The starting design is a 63-residue minibinder, two helices joined by a loop, set against a thioredoxin-2-like protein from Diorhabda. Every structure and binding outcome here is a computational prediction rather than a measurement.

Target sequence: MKILCDRSINIYLNMLVKITDETHMQQQMTEYEQSDQLLVIEFFATWCAPCRAFAPKLAEIAETVPYVPFLLVDVDDCDEIAATYKVMATPYFIFLKRGQVVDKFAGANLEKFKNIIDEHSIAPETVTAVA

Starting binder: SLSPEELYQEFKDRVESDLKNFREFAEENFGPEMTKEEIATSYERLGRRIAMHYRRFKEKLAA

Backbone model:
Amino acid sequence: MKILCDRSINIYLNMLVKITDETHMQQQMTEYEQSDQLLVIEFFATWCAPCRAFAPKLAEIAETVPYVPFLLVDVDDCDEIAATYKVMATPYFIFLKRGQVVDKFAGANLEKFKNIIDEHSIAPETVTAVA
Amino acid sequence: SLSPEELYQEFKDRVESDLKNFREFAEENFGPEMTKEEIATSYERLGRRIAMHYRRFKEKLAA
């Protein structure tokens, strides 16, 4: 059920979304193509120990920026998506704004991840306007 | 339906594409910011993809 919010507060229910197939990925990409908000994609694999170690840290960060969508792509379940983005290591991160890549990197570098989130994410207008 | 030789060529093309992508990825990303374990995920992914292409090739031959 969608929750209607006034223009001062935006609440999204699916900020951390596991991608199931190409159609699902395209729907997500299209939804955020016209948005100024940061979109984060993590490519991961279940056999990838750095990915498993990073997952709780990613979840913790996602809670602090609930207005930033995080798309999670398993490279084995979604091998064609991962191939399209030429992903050849995990974890791999792509950061987009308005459909354009603004940063990307390989590896579980928490400090770099946080810095990119801080640089590019946009807090809801109500939060910034009140200050 | 593709002939056995056409199926083998498709398999080779997919492997060659993955090798090209791997080399380009390594040139861009391998360096001091990636740990040895993270670099190892790159080799693991390459190997898993080649194995996947071979399995798909065998399955198509058996059909």

The binder's second helix runs across target W47 and P50 toward D79, while side chains from both helices gather around target M88, in a loop. The binder's own loop reaches target A106 and K112. Each variant alters the incumbent, the best binder so far, and is compared with it.

Problem: Predict how S to T at position 17, with F to L at position 25, affects complex formation.

Solution: It is predicted to be favoured, and both substitutions enter the incumbent. Position 17 makes no lasting contact either way. Also in the first helix, the smaller leucine keeps target M88 and A89 but gives up Y92 and A106. Binder N21 and R49 now meet M88 and T41 reaches target C48, although S42 loses a hydrogen bond and R49 its salt bridge. Repacking around M88 may help, but neither substitution is tested alone.

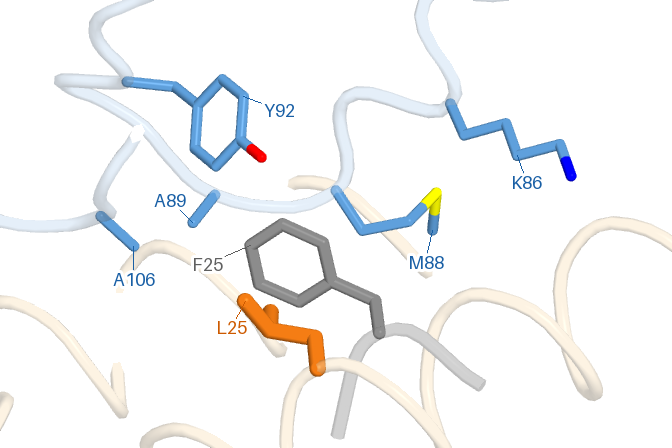
F to L at position 25 beside target M88, A89, Y92 and A106, with the old side chain gray, the new one orange and target residues blue. Each close-up shows one of several predicted models, with close polar atoms joined by dashes; the discussion ignores those that don't recur across predictions.

Problem: With R to N at both positions 48 and 56, is binding stronger or weaker?

Solution: Much weaker, by prediction. In the second helix, R48 lies against target W47 and R56 forms a salt bridge with target D79. Short, neutral asparagine only grazes the ring and cannot supply the charge. New contacts from binder L25 and N29 apparently do not compensate.

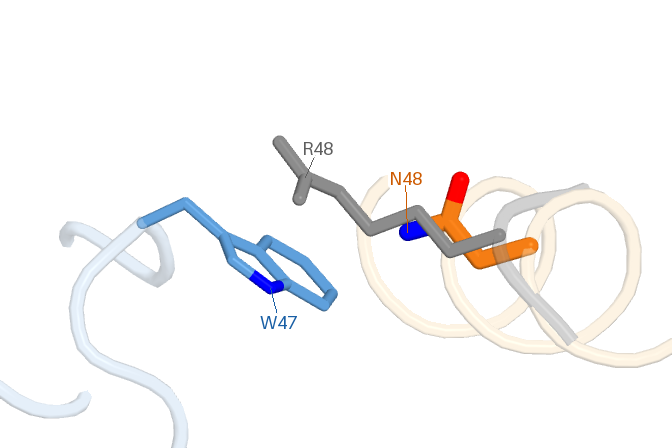
R to N at position 48, with target W47.

Problem: True or false: R to T at position 48, with R to V at position 56, weakens binding.

Solution: True, predicted binding falls sharply, and no reliable pose emerges. Both branched replacements lack arginine's reach toward target W47 and D79. At least one of these arginines seems important.

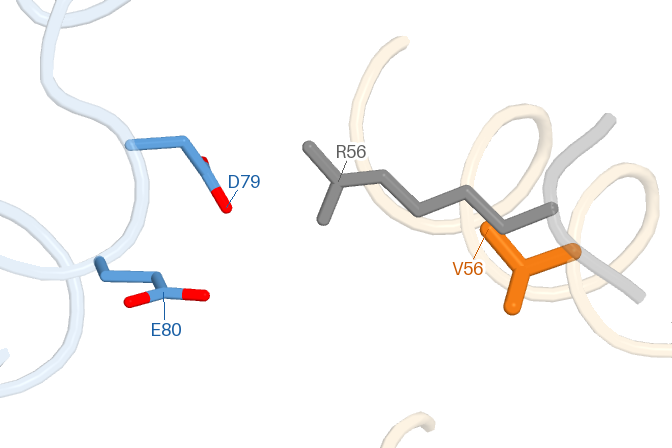
R to V at position 56, with target D79 and E80.

Problem: What does F to M at position 22 do to complex formation?

Solution: It is predicted to be essentially unaffected, so F22 stays. Methionine rests on target M88 as phenylalanine does, suggesting that a flexible nonpolar chain can stand in for the ring.

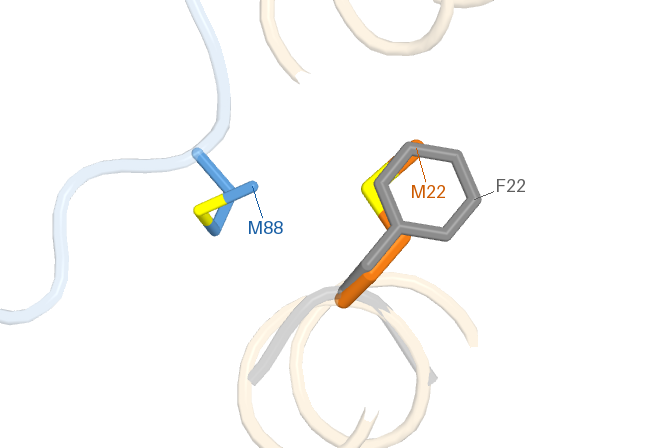
F to M at position 22, with target M88.

Problem: Stronger or weaker: T to V at position 41, with Y to E at position 54?

Solution: Stronger in the prediction, and both substitutions are kept. T41 touches target W47 and C48; valine holds these and adds P50. Exchanging a hydroxyl for a methyl plausibly suits this nonpolar patch. Position 54 has no persistent target contact before or after, but could still contribute.

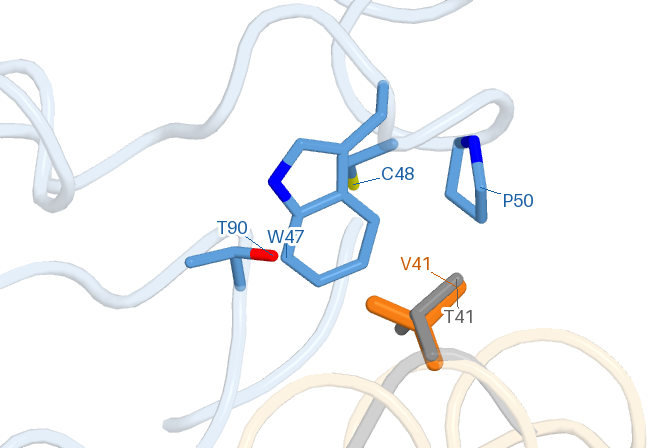
T to V at position 41, with target W47, C48, P50 and T90.

Problem: True or false: D to N at position 18, with E to R at position 38, weakens binding.

Solution: True, it is predicted to be far weaker, with no dependable pose. D18 only brushes target M88, whereas E38 sits against target P50 and G107 and hydrogen-bonds to the A108 backbone. Replacing that acceptor with a longer, positive donor is the likelier cause.

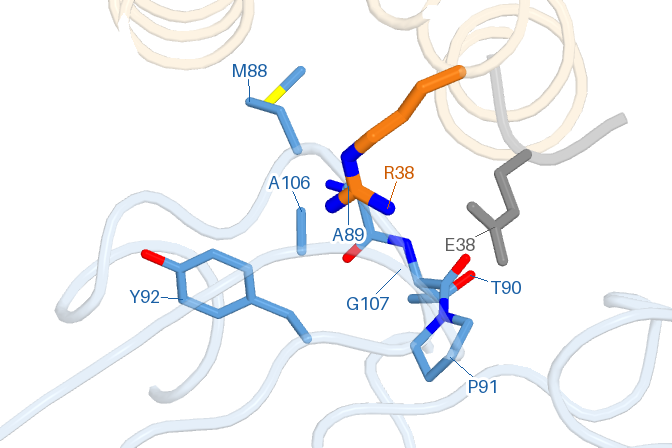
E to R at position 38, overlaid on the earlier pose, with target M88, T90, A106 and G107.

Problem: Predict the effect on complex formation of F to R at position 22 and E to S at position 44.

Solution: It is predicted to be strongly disfavoured, and the binder's placement becomes uncertain. Arginine brings charge to a nonpolar contact with target M88, while serine is probably too short to cover target W47 as E44 does. Either could be responsible.

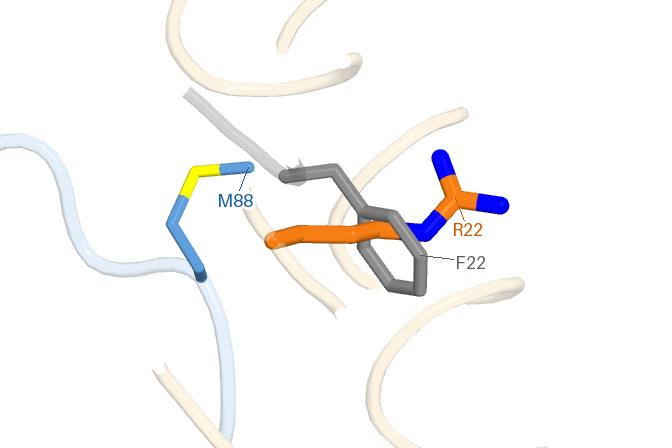
F to R at position 22, with target M88.

Problem: Does D to S at position 13 make binding stronger or weaker?

Solution: Neither; predicted binding is about equal, and D13 stays. Neither side chain engages the target consistently from this first-helix position, so its charge appears to matter little.

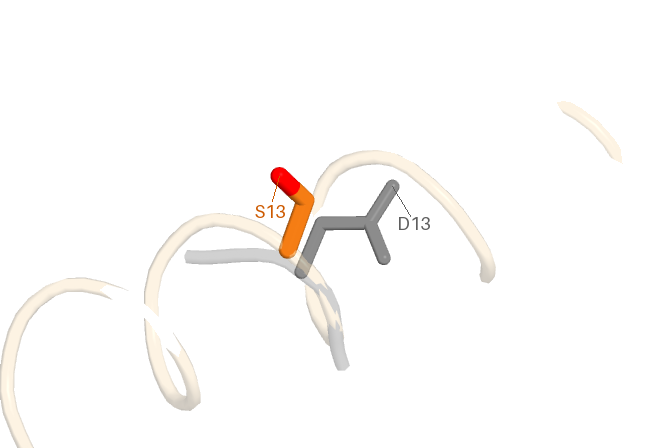
D to S at position 13, with no target residue near enough to draw.

Problem: True or false: N to Q at position 21, with R to G at position 45, weakens binding.

Solution: True, the predicted loss is large and no pose is trustworthy. R45 spans target W47, V75 and M88 and hydrogen-bonds to the V87 backbone. Glycine removes that side chain and tends to destabilize helices. This probably outweighs lengthening N21, which contacts target K86 and M88.

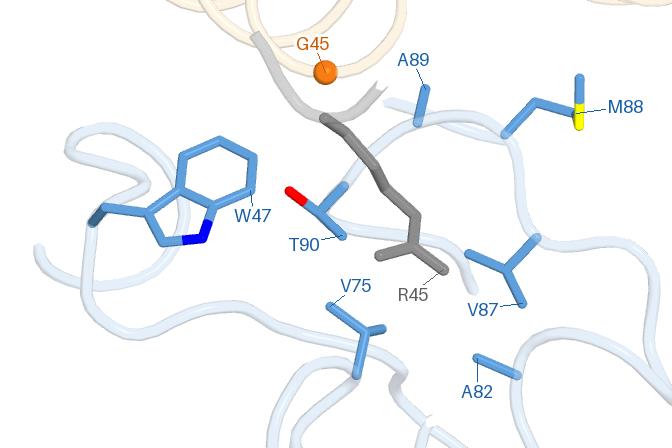
R to G at position 45, with target W47, V75, V87 and M88.

Problem: How does complex formation respond to E to P at position 37 and M to F at position 52?

Solution: It is predicted to be disfavoured. Proline, early in the second helix, largely loses glutamate's contact with target P50. Phenylalanine still meets target D79, but binder R56 loses its salt bridge there. R49 gains one, and S42 regains its hydrogen bond to the target M88 backbone, apparently without making up the difference.

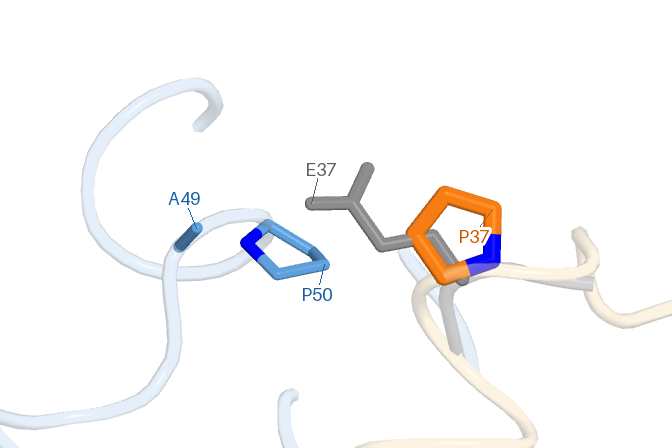
E to P at position 37, with target A49 and P50.

Problem: Is binding stronger or weaker with M to H at position 52?

Solution: Weaker, as modelled. Histidine scarcely reaches target D79, and binder R56 again loses its salt bridge. Both rings tried here accompany that loss, suggesting that flexible methionine better accommodates the pairing.

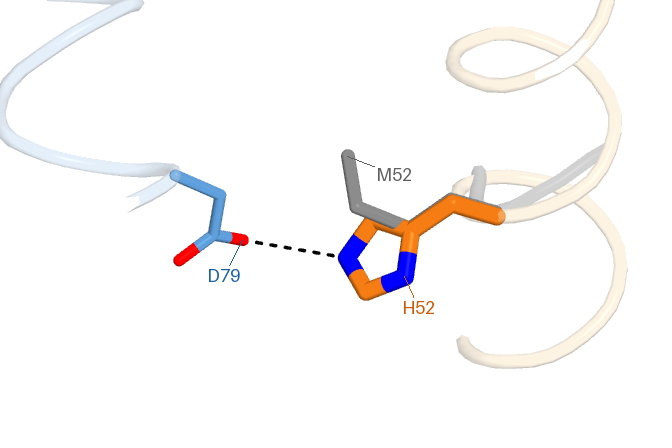
M to H at position 52, with target D79.

Problem: True or false: E to W at position 37, with V to D at position 41, weakens binding.

Solution: True, and by a wide predicted margin. Tryptophan fails to keep the contact with target P50, while aspartate retains W47 but loses C48 and P50. A carboxylate is probably costly on this nonpolar patch, despite new contacts elsewhere.

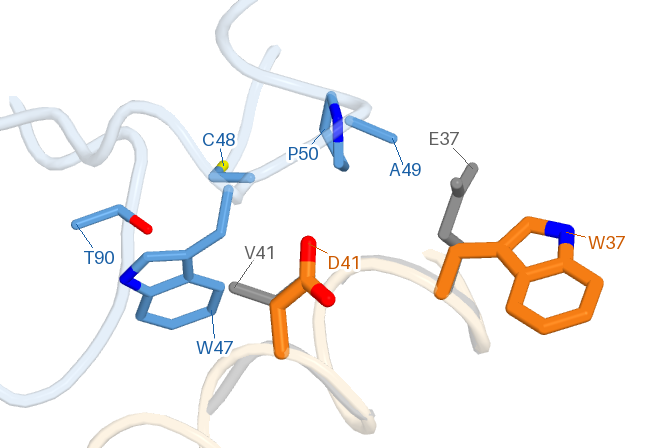
E to W at position 37 and V to D at position 41, with target W47, C48 and P50.

Problem: Predict how E to Y at position 38 and V to L at position 41 affect complex formation.

Solution: It is predicted to be heavily disfavoured, with no credible pose. Tyrosine replaces the carboxylate that bonds to the target A108 backbone, and leucine may be too large for valine's place against target W47, C48 and P50. Their effects cannot be separated.

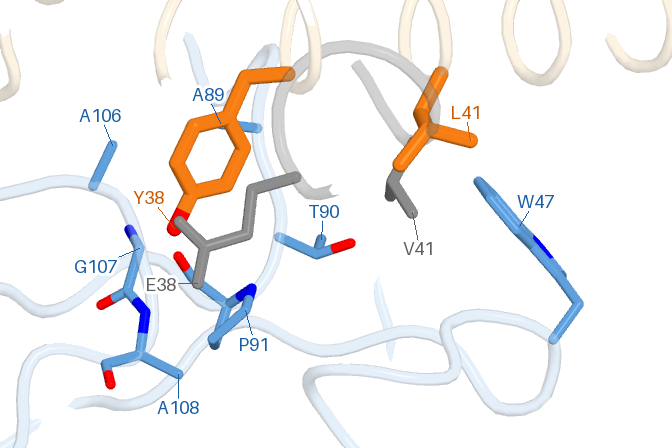
E to Y at position 38 and V to L at position 41, overlaid on the earlier pose, with target W47, T90, G107 and A108.

Problem: Stronger or weaker: P to K at position 32?

Solution: Stronger, by prediction, and K32 joins the incumbent. Neither residue holds a target contact from this loop position, so contacts do not explain the gain. Altered loop flexibility or charge might.

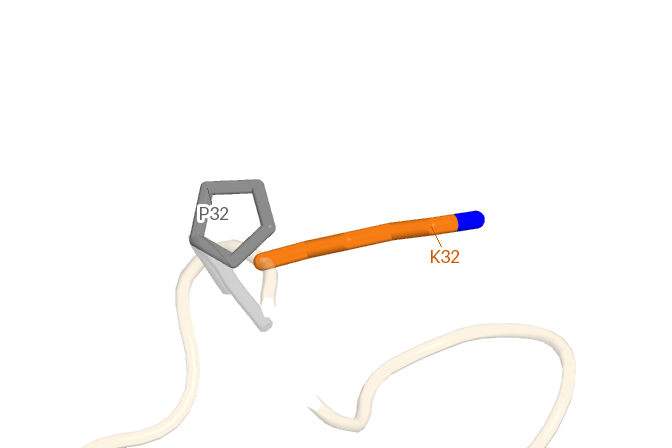
P to K at position 32, with no target residue near enough to draw.

Problem: True or false: F to W at position 22 weakens binding.

Solution: True, predicted binding is much weaker. Tryptophan still meets target M88, binder R56 gains a salt bridge with target E80, and binder K20 no longer sits near like-charged target K86. These contacts do not account for the loss. Since methionine is tolerated, excess bulk is a reasonable guess.

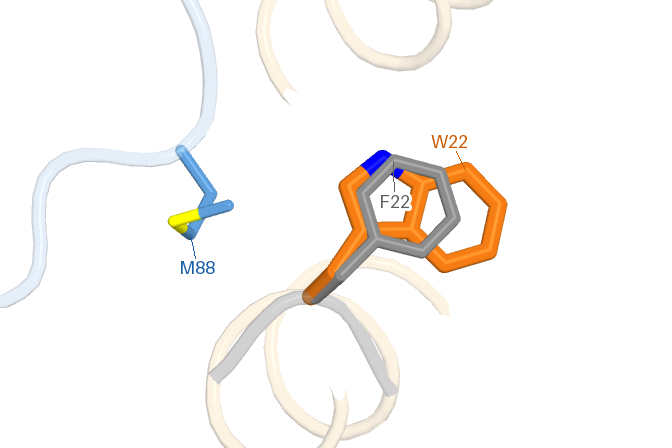
F to W at position 22, with target M88.

Problem: What happens to complex formation with L to V at position 25 and E to D at position 44?

Solution: It is predicted to be greatly disfavoured. Valine keeps target M88 but loses A89, while aspartate still touches target W47. Both replacements are shorter and less suited to helices, so looser packing or weaker helices may be responsible.

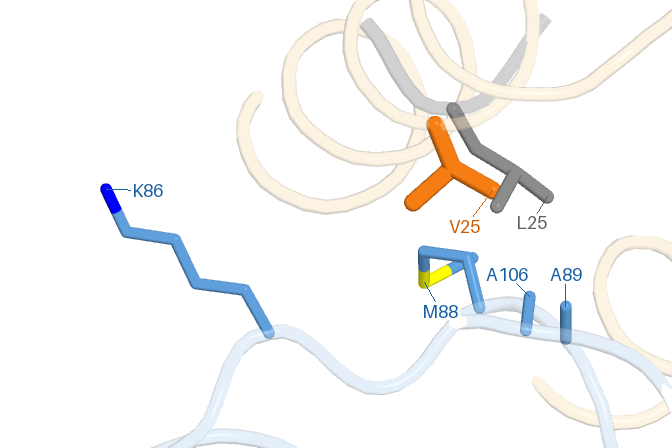
L to V at position 25, with target K86, M88, A89 and A106.

Problem: With F to S at position 22 and L to K at position 25, is binding stronger or weaker?

Solution: Far weaker in the prediction, with no settled pose. F22 and L25 both give target M88 nonpolar cover, which a small polar serine and a charged lysine are unlikely to reproduce.

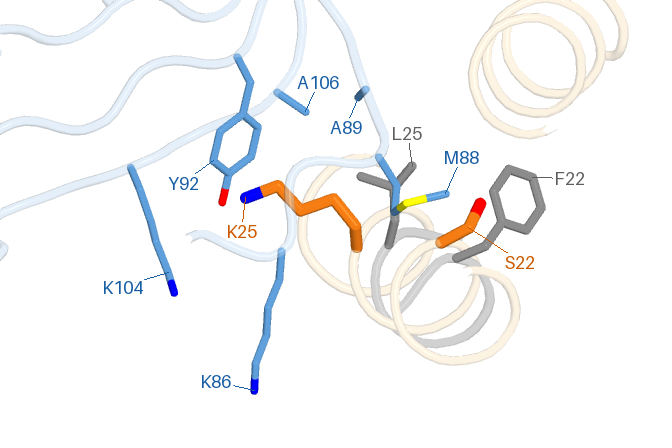
F to S at position 22 and L to K at position 25, overlaid on the earlier pose, with target K86, M88 and A89.

Problem: True or false: R to Y at position 14, with N to D at position 21, weakens binding.

Solution: True, predicted binding drops steeply and the pose is unresolved. Tyrosine cannot form R14's salt bridge with target E80. Aspartate might suit target K86, but also places charge beside M88. Either change could contribute.

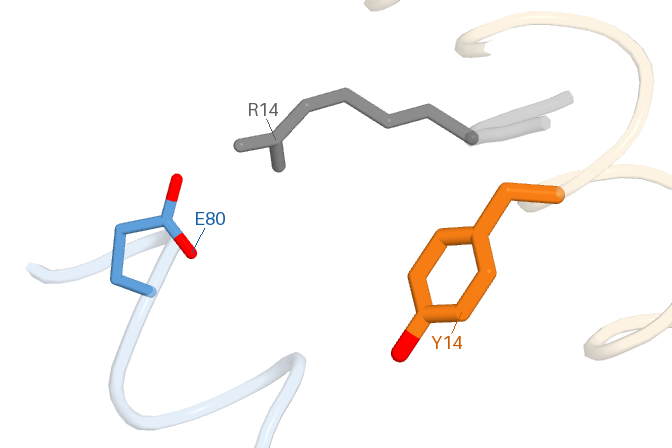
R to Y at position 14, overlaid on the earlier pose, with target E80.

The best design carries T17, L25, K32, V41 and E54. It is predicted to bind far better than the start, with a confidently modelled interface.

Final binder: SLSPEELYQEFKDRVETDLKNFRELAEENFGKEMTKEEIAVSYERLGRRIAMHERRFKEKLAA

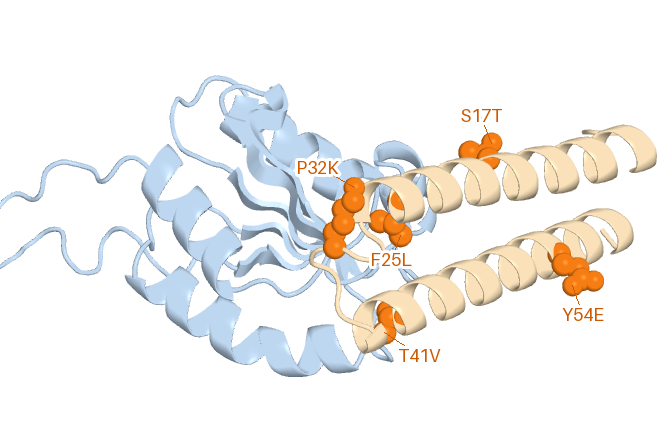
The final complex, with the target pale blue, the binder pale orange and side chains that differ from the start as orange spheres.

The predictions favour nonpolar cover for target M88: phenylalanine or methionine at binder position 22 and leucine at 25, alongside neutral N21, L46 and R49. At target W47, C48 and P50 they favour compact valine at binder position 41, flanked by the longer E37, E44 and R48. Binder E38 and R45 supply hydrogen bonds to the target backbone, while binder R14, R56 and E33 pair with target E80, D79 and K112, respectively. Flexible methionine is preferred at binder position 52, and lysine over proline at 32.

The clearest things to avoid are tryptophan at binder position 22 and histidine at 52. Paired substitutions also argue, less specifically, against new charges on the nonpolar patches, shortening the side chains around target W47, and replacing binder E38 or the salt-bridging R14 and R56.